Client: My target is an outer membrane efflux family protein: MDQAQCSIGANQMNYSILAETELNQKISLFQKAVEAYVLNRTLENSMALAKAKAELAAFVLRGV

My starting nanobody, numbered sequentially like the target, is: EVQLVESGGGLVQPGRSLTLSCAASGFTVSTYVMGWYRQAPGKQRELVAAIMRDFTLYADSVKGRFTISRDNAKNSIYLQMNSLRPEDTALYYCAARAVRSSSHYWGQGTQVTVSS

Computed backbone of the complex, before any changes:
Amino acid sequence: MDQAQCSIGANQMNYSILAETELNQKISLFQKAVEAYVLNRTLENSMALAKAKAELAAFVLRGV
Amino acid sequence: EVQLVESGGGLVQPGRSLTLSCAASGFTVSTYVMGWYRQAPGKQRELVAAIMRDFTLYADSVKGRFTISRDNAKNSIYLQMNSLRPEDTALYYCAARAVRSSSHYWGQGTQVTVSS
């Protein structure tokens, strides 16, 4: 992650950047896991996809 | 003031379809994590579908049958429910969460009953 692109103060930047970056990272990980599984349906790729989906679902469920 | 108002529930026969609507006010749905949850009697509330940015996520039990969508002009989300089964019977809730928050706003729910 490139910290130099942030223009907000350190506290505000940390809150905003961390939350948005976390969501973007989990979406990217899930998309990459789907692409890998579609290309090659190994057990390893299936488990990585299940883990990535579970992590994104946990983000969605945070505070429920 | 944040409000979420669900509508579209009802009694339907198995195999039929329903569309649920959730009209939001007090925030912009496209900037929130939006979701549909359901709770059947005696069970825990479960996530049915979520939409955040342009990404969607579904519970395995509804994948391929249910579709979540968002209409930014109407500040609303929808749940298209096809091929309904008796086990889909539940109180369905719309919920919203800002990305940087762990607090959810909840609607009061709309009842869906699937029975012959």

How does it sit?

Consultant: All structures and binding outcomes here are predicted from modelled complexes, not measured. The nanobody lies across two helical stretches. In CDR2, Arg53 forms a salt bridge with target Glu20 and a hydrogen bond with target Asn24, while Met52, Phe55 and Leu57 cover hydrophobic surface. In CDR3, Val99 rests against target Leu23, and Arg97 and His104 hydrogen-bond to the backbone near the target's C-terminal tail.

Client: How would R53V with R97Y change engagement with the target?

Consultant: It is predicted to weaken greatly. Valine cannot reproduce Arg53's polar bonds to target Glu20 and Asn24, and tyrosine replaces an arginine bonded to target Phe59's backbone. The mutant has no reliable placement, so these explanations are inferences.

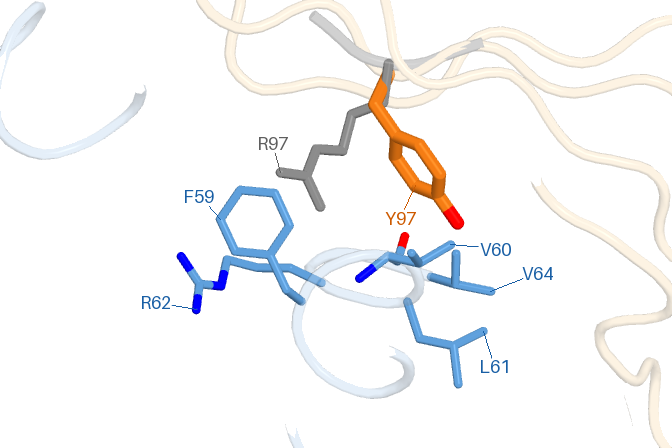
R97Y overlaid on the earlier pose near target Phe59 and Arg62, with the old side chain gray, the new orange and target residues blue. Throughout, dashed lines are the polar contacts of just the one model drawn; a bond that most other predictions lack is treated as absent in the text.

Client: Is the R97Y, R100S mutant a poorer binder than the baseline?

Consultant: No, it is predicted to be about equivalent, and the start remains the baseline. Tyr97 trades the backbone hydrogen bond for packing against target Phe59 and Val60. In CDR3, Ser100 meets target Ser16, which Arg100 only grazes. Since R97Y is tolerated here, suspicion for the previous loss falls on R53V.

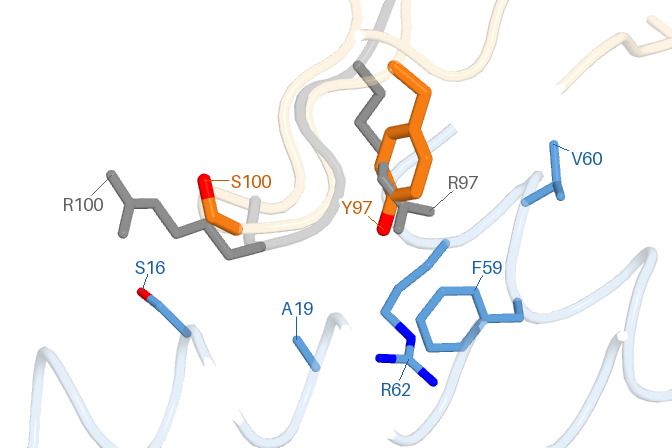
R97Y and R100S near target Ser16, Phe59 and Val60.

Client: Would you expect M52V with S102R to bind less well?

Consultant: No, better binding is expected, and both mutations enter the baseline. The shorter Val52 keeps target Leu23 but gives up target Val60. Arg102, in CDR3, retains serine's contact with target Arg62 and also reaches target Tyr15. Either change might outweigh the lost salt bridge between framework Asp60 and target Lys53.

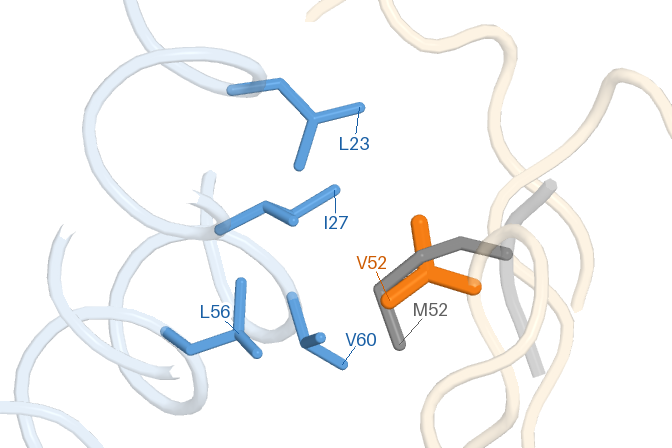
M52V near target Leu23 and Val60.

Client: Is the R53F, H104L mutant a weaker or stronger partner?

Consultant: Much weaker, the prediction suggests, with no dependable pose. Phenylalanine offers neither a charge for target Glu20 nor a hydrogen bond for target Asn24. Leucine also replaces His104's ring against target Gly63 and Val64, so both mutations may contribute.

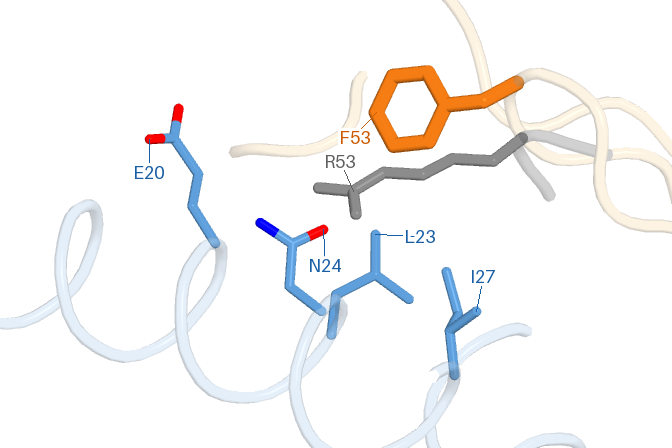
R53F near target Glu20, Leu23 and Asn24.

Client: How would R53K with S101R affect engagement?

Consultant: Predicted engagement falls sharply, and the placement becomes uncertain. Lysine keeps the charge but may lack the reach and branched hydrogen-bonding tip to span target Glu20 and Asn24. Ser101, in CDR3, has no consistent contact to lose, though arginine there could disturb the loop.

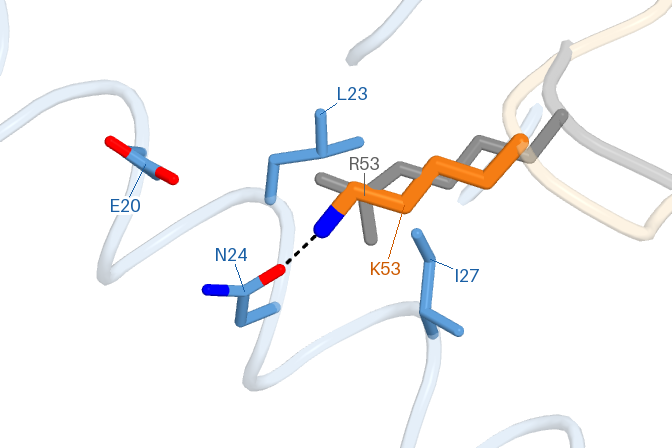
R53K near target Glu20 and Asn24.

Client: Does R53L with V99F make a poorer binder?

Consultant: Yes, a poorer one is predicted, without a trustworthy pose. Leucine could suit target Leu23 and Ile27 but cannot supply Arg53's polar bonds. Phenylalanine may be too bulky where Val99 fits against target Glu20, Leu23 and Phe59.

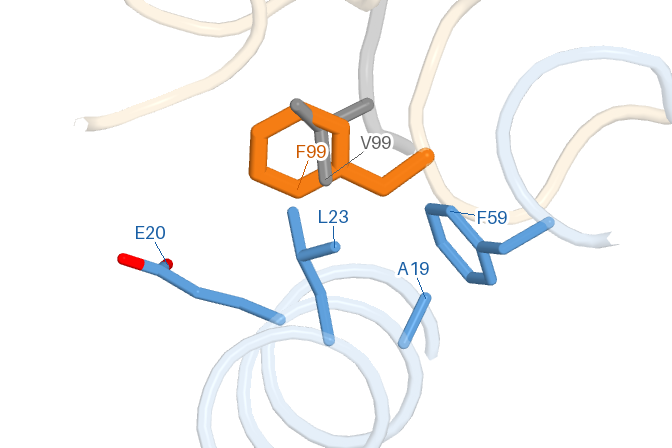
V99F near target Glu20, Leu23 and Phe59.

Client: Should I anticipate weaker binding from V52K with S101Y?

Consultant: Yes, far weaker binding is anticipated. Lysine puts a charge where Val52 touches the hydrophobic target Leu23, which is plausibly costly. Tyrosine adds bulk at a position without a steady partner. No clear pose emerges to separate the effects.

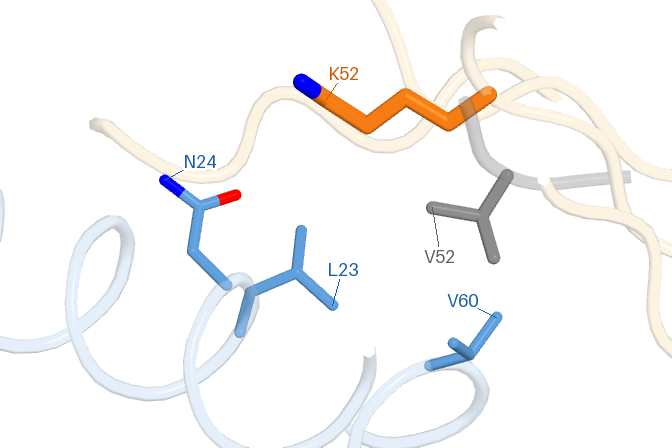
V52K near target Leu23, Asn24 and Val60.

Client: Does R100Y with S101V make a weaker or stronger partner?

Consultant: Apparently neither, as modelled, so the baseline stays. Tyr100 keeps the contact with target Ser16 but loses the salt bridge that this baseline's Arg100 makes with target Glu20. Val101, like serine, finds no lasting contact. Arg100's bridge therefore seems dispensable.

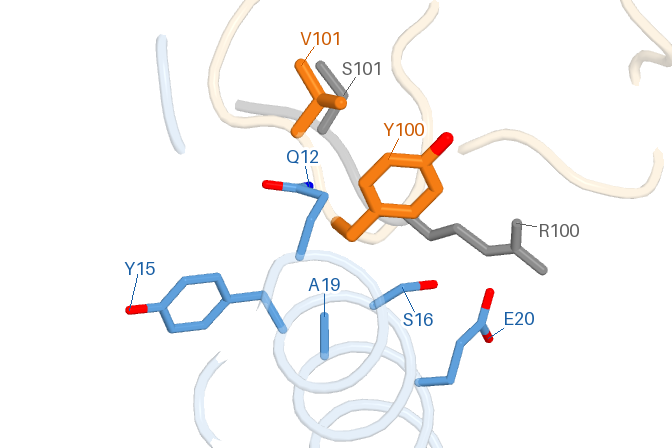
R100Y and S101V near target Tyr15, Ser16 and Glu20.

Client: What would R97Y with R100F do to engagement?

Consultant: It weakens predicted engagement. Tyr97 leans on target Phe59 but forfeits arginine's hydrogen bonds to the backbone of target Phe59 and Arg62. Phe100 loses the salt bridge and only brushes target Ser16. R97Y is tolerated alongside R100S in the starting design, so its cost may depend on its neighbours.

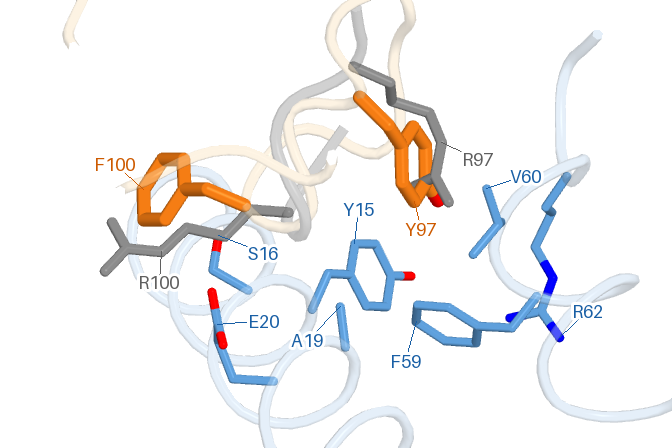
R97Y and R100F near target Ser16, Glu20, Phe59 and Arg62.

Client: Is the L57Q, R100L mutant a poorer binder than the baseline?

Consultant: Yes, it is computed to be poorer. Leu57 covers target Leu56, Ala57 and Val60, whereas the polar glutamine keeps only the alanine. Leu100 exchanges target Ser16 and Glu20 for target Ala19. Because position 100 accepts other replacements, lost hydrophobic cover at 57 is the likelier cause.

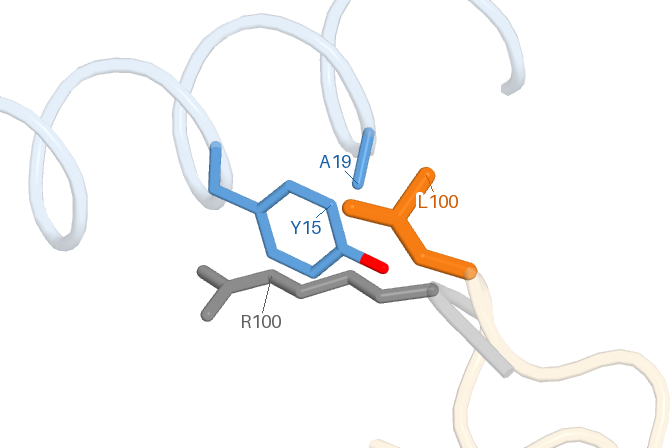
R100L near target Tyr15 and Ala19, with the old binder overlaid on the new pose.

Client: Would you expect V52L with L57K to bind less well?

Consultant: Yes, much weaker binding is expected, and the pose is unresolved. Lysine brings a charge to the hydrophobic patch around target Leu56 and Val60. Leu52 might crowd target Leu23, although the starting methionine fits there, so I suspect the lysine more.

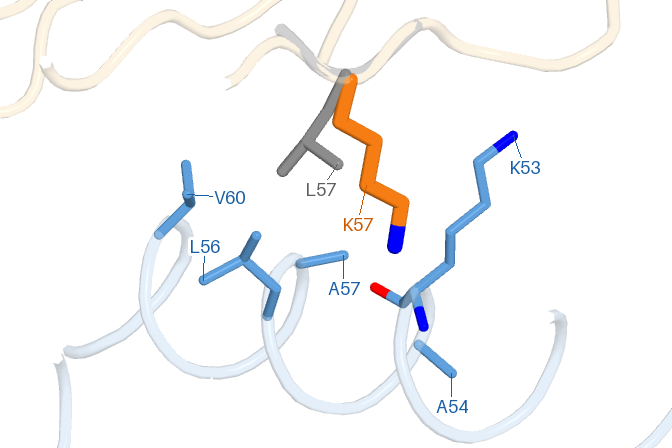
L57K overlaid on the earlier pose near target Lys53, Leu56, Ala57 and Val60.

Client: Is the V99L, R100A mutant a weaker or stronger partner?

Consultant: Far stronger, by prediction, and both mutations join the baseline. Leu99 meets the same target residues as valine, Glu20, Leu23 and Phe59, perhaps filling the space more snugly. Ala100 leaves target Ser16 and Glu20 for target Tyr15, and Arg97 gains packing against target Arg62. These modest shifts do not fully explain so large a gain.

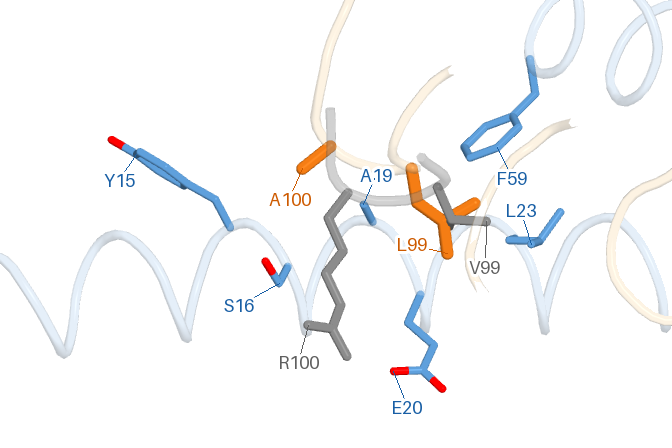
V99L and R100A near target Tyr15, Glu20, Leu23 and Phe59.

Client: How would R53W with H104T change engagement?

Consultant: Modelled engagement drops steeply, leaving no reliable pose. Rigid tryptophan probably cannot copy Arg53, which lies along target Leu23 and Ile27 while bonding to target Asn24. Threonine may be too short to replace His104 against target Gly63 and Val64.

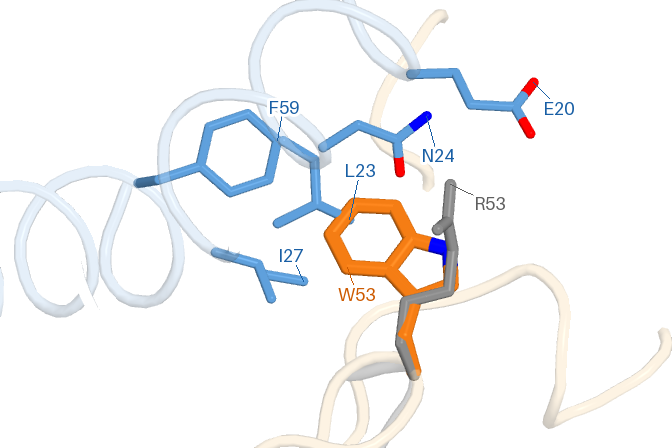
R53W overlaid on the earlier pose near target Leu23, Asn24 and Ile27.

Client: Does L99P with R102G give a poorer binder?

Consultant: Yes, a far poorer one is predicted. Proline removes the leucine lying against target Glu20, Leu23 and Phe59, and glycine removes the side chain touching target Arg62. One restricts the backbone and the other loosens it, so CDR3 may change shape, though there is no dependable pose to confirm that.

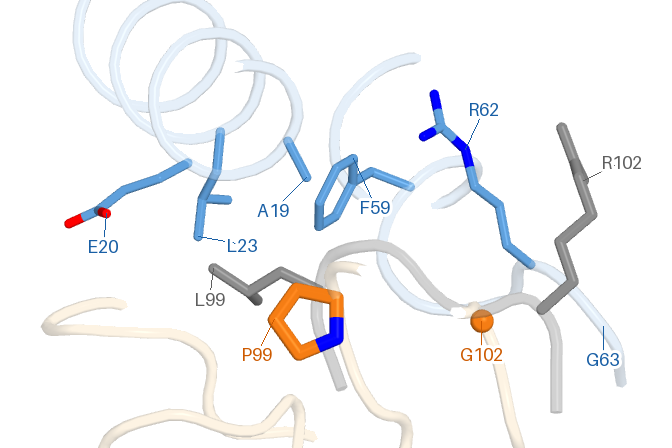
L99P and R102G overlaid on the earlier pose near target Leu23, Phe59 and Arg62.

Client: Should I anticipate weaker binding from R97K with R102K?

Consultant: Yes, far weaker binding is anticipated, despite the conserved charges. Lys97 loses the hydrogen bonds to the backbone of target Phe59 and Arg62 and sits near the latter's positive charge. Lys102 gives up packing on target Arg62 and merely skims target Gly63. Arginine's shape and hydrogen bonding seem to matter beyond its charge.

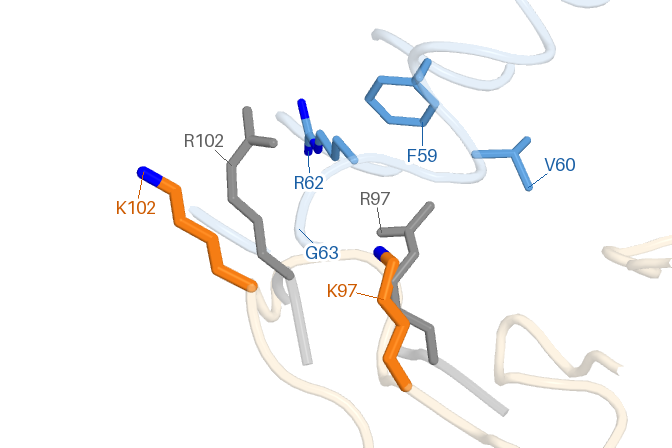
R97K and R102K near target Phe59, Arg62 and Gly63.

Client: Is the F55W, H104W mutant a weaker or stronger partner?

Consultant: Stronger, the prediction suggests, and both mutations are kept. Trp55 retains phenylalanine's contacts with target Phe30 and Leu56 and adds target Ala57 and Val60. Trp104 keeps target Gly63 and Val64, adds target Leu61 and hydrogen-bonds to target Arg62's backbone. The larger rings plausibly bury more hydrophobic surface, but neither can be credited alone.

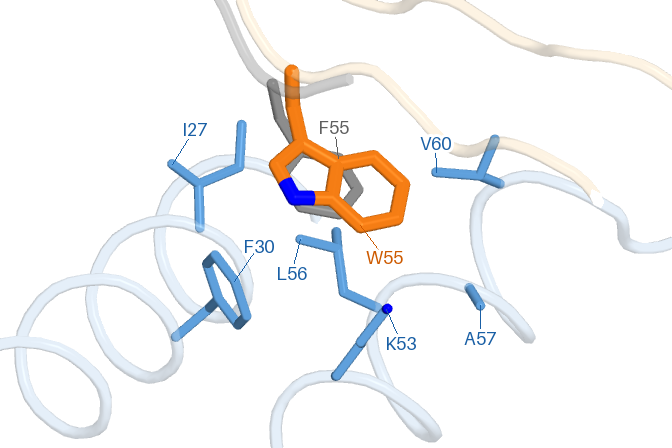
F55W near target Phe30, Leu56, Ala57 and Val60.

Client: Which design is best overall?

Consultant: The one carrying M52V, F55W, V99L, R100A, S102R and H104W. Its interface is confidently modelled, and it is predicted to bind far better than the start. Its sequence is: EVQLVESGGGLVQPGRSLTLSCAASGFTVSTYVMGWYRQAPGKQRELVAAIVRDWTLYADSVKGRFTISRDNAKNSIYLQMNSLRPEDTALYYCAARALASRSWYWGQGTQVTVSS

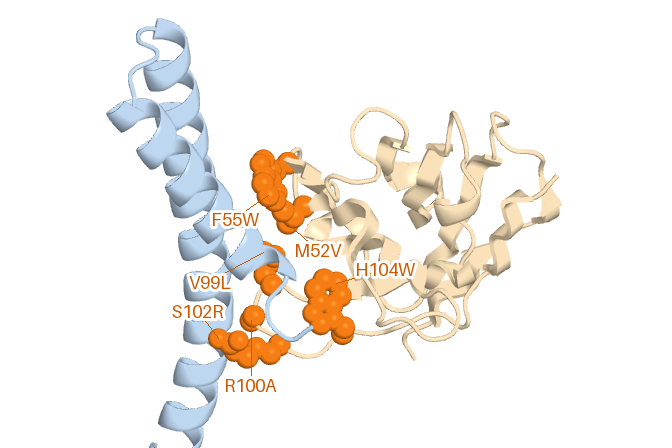
The final complex, with the target pale blue, the binder pale orange and side chains that differ from the start as orange spheres.

Client: What does this target want from a binder?

Consultant: The predictions favor hydrophobic cover on the helices: Val52 and Leu99 against target Leu23, Trp55 across target Phe30, Leu56 and Val60, and Leu57 on target Ala57 and Leu61. At the target's tail, they favor the broad ring of Trp104 and the long side chain of Arg102.

They also favor arginine for the polar contacts, with Arg53 bonding to target Asn24 and Arg97 to the backbone of target Phe59, Val60 and Arg62. Binder positions 100 and 101 look more permissive, and small residues suffice there.

Since the mutations come in pairs, individual roles remain inferred. Still, the predictions argue against replacing Arg53, putting charge at binder position 52 or polar groups at 57, swapping interface arginines for lysines, or introducing proline and glycine together where CDR3 meets the target.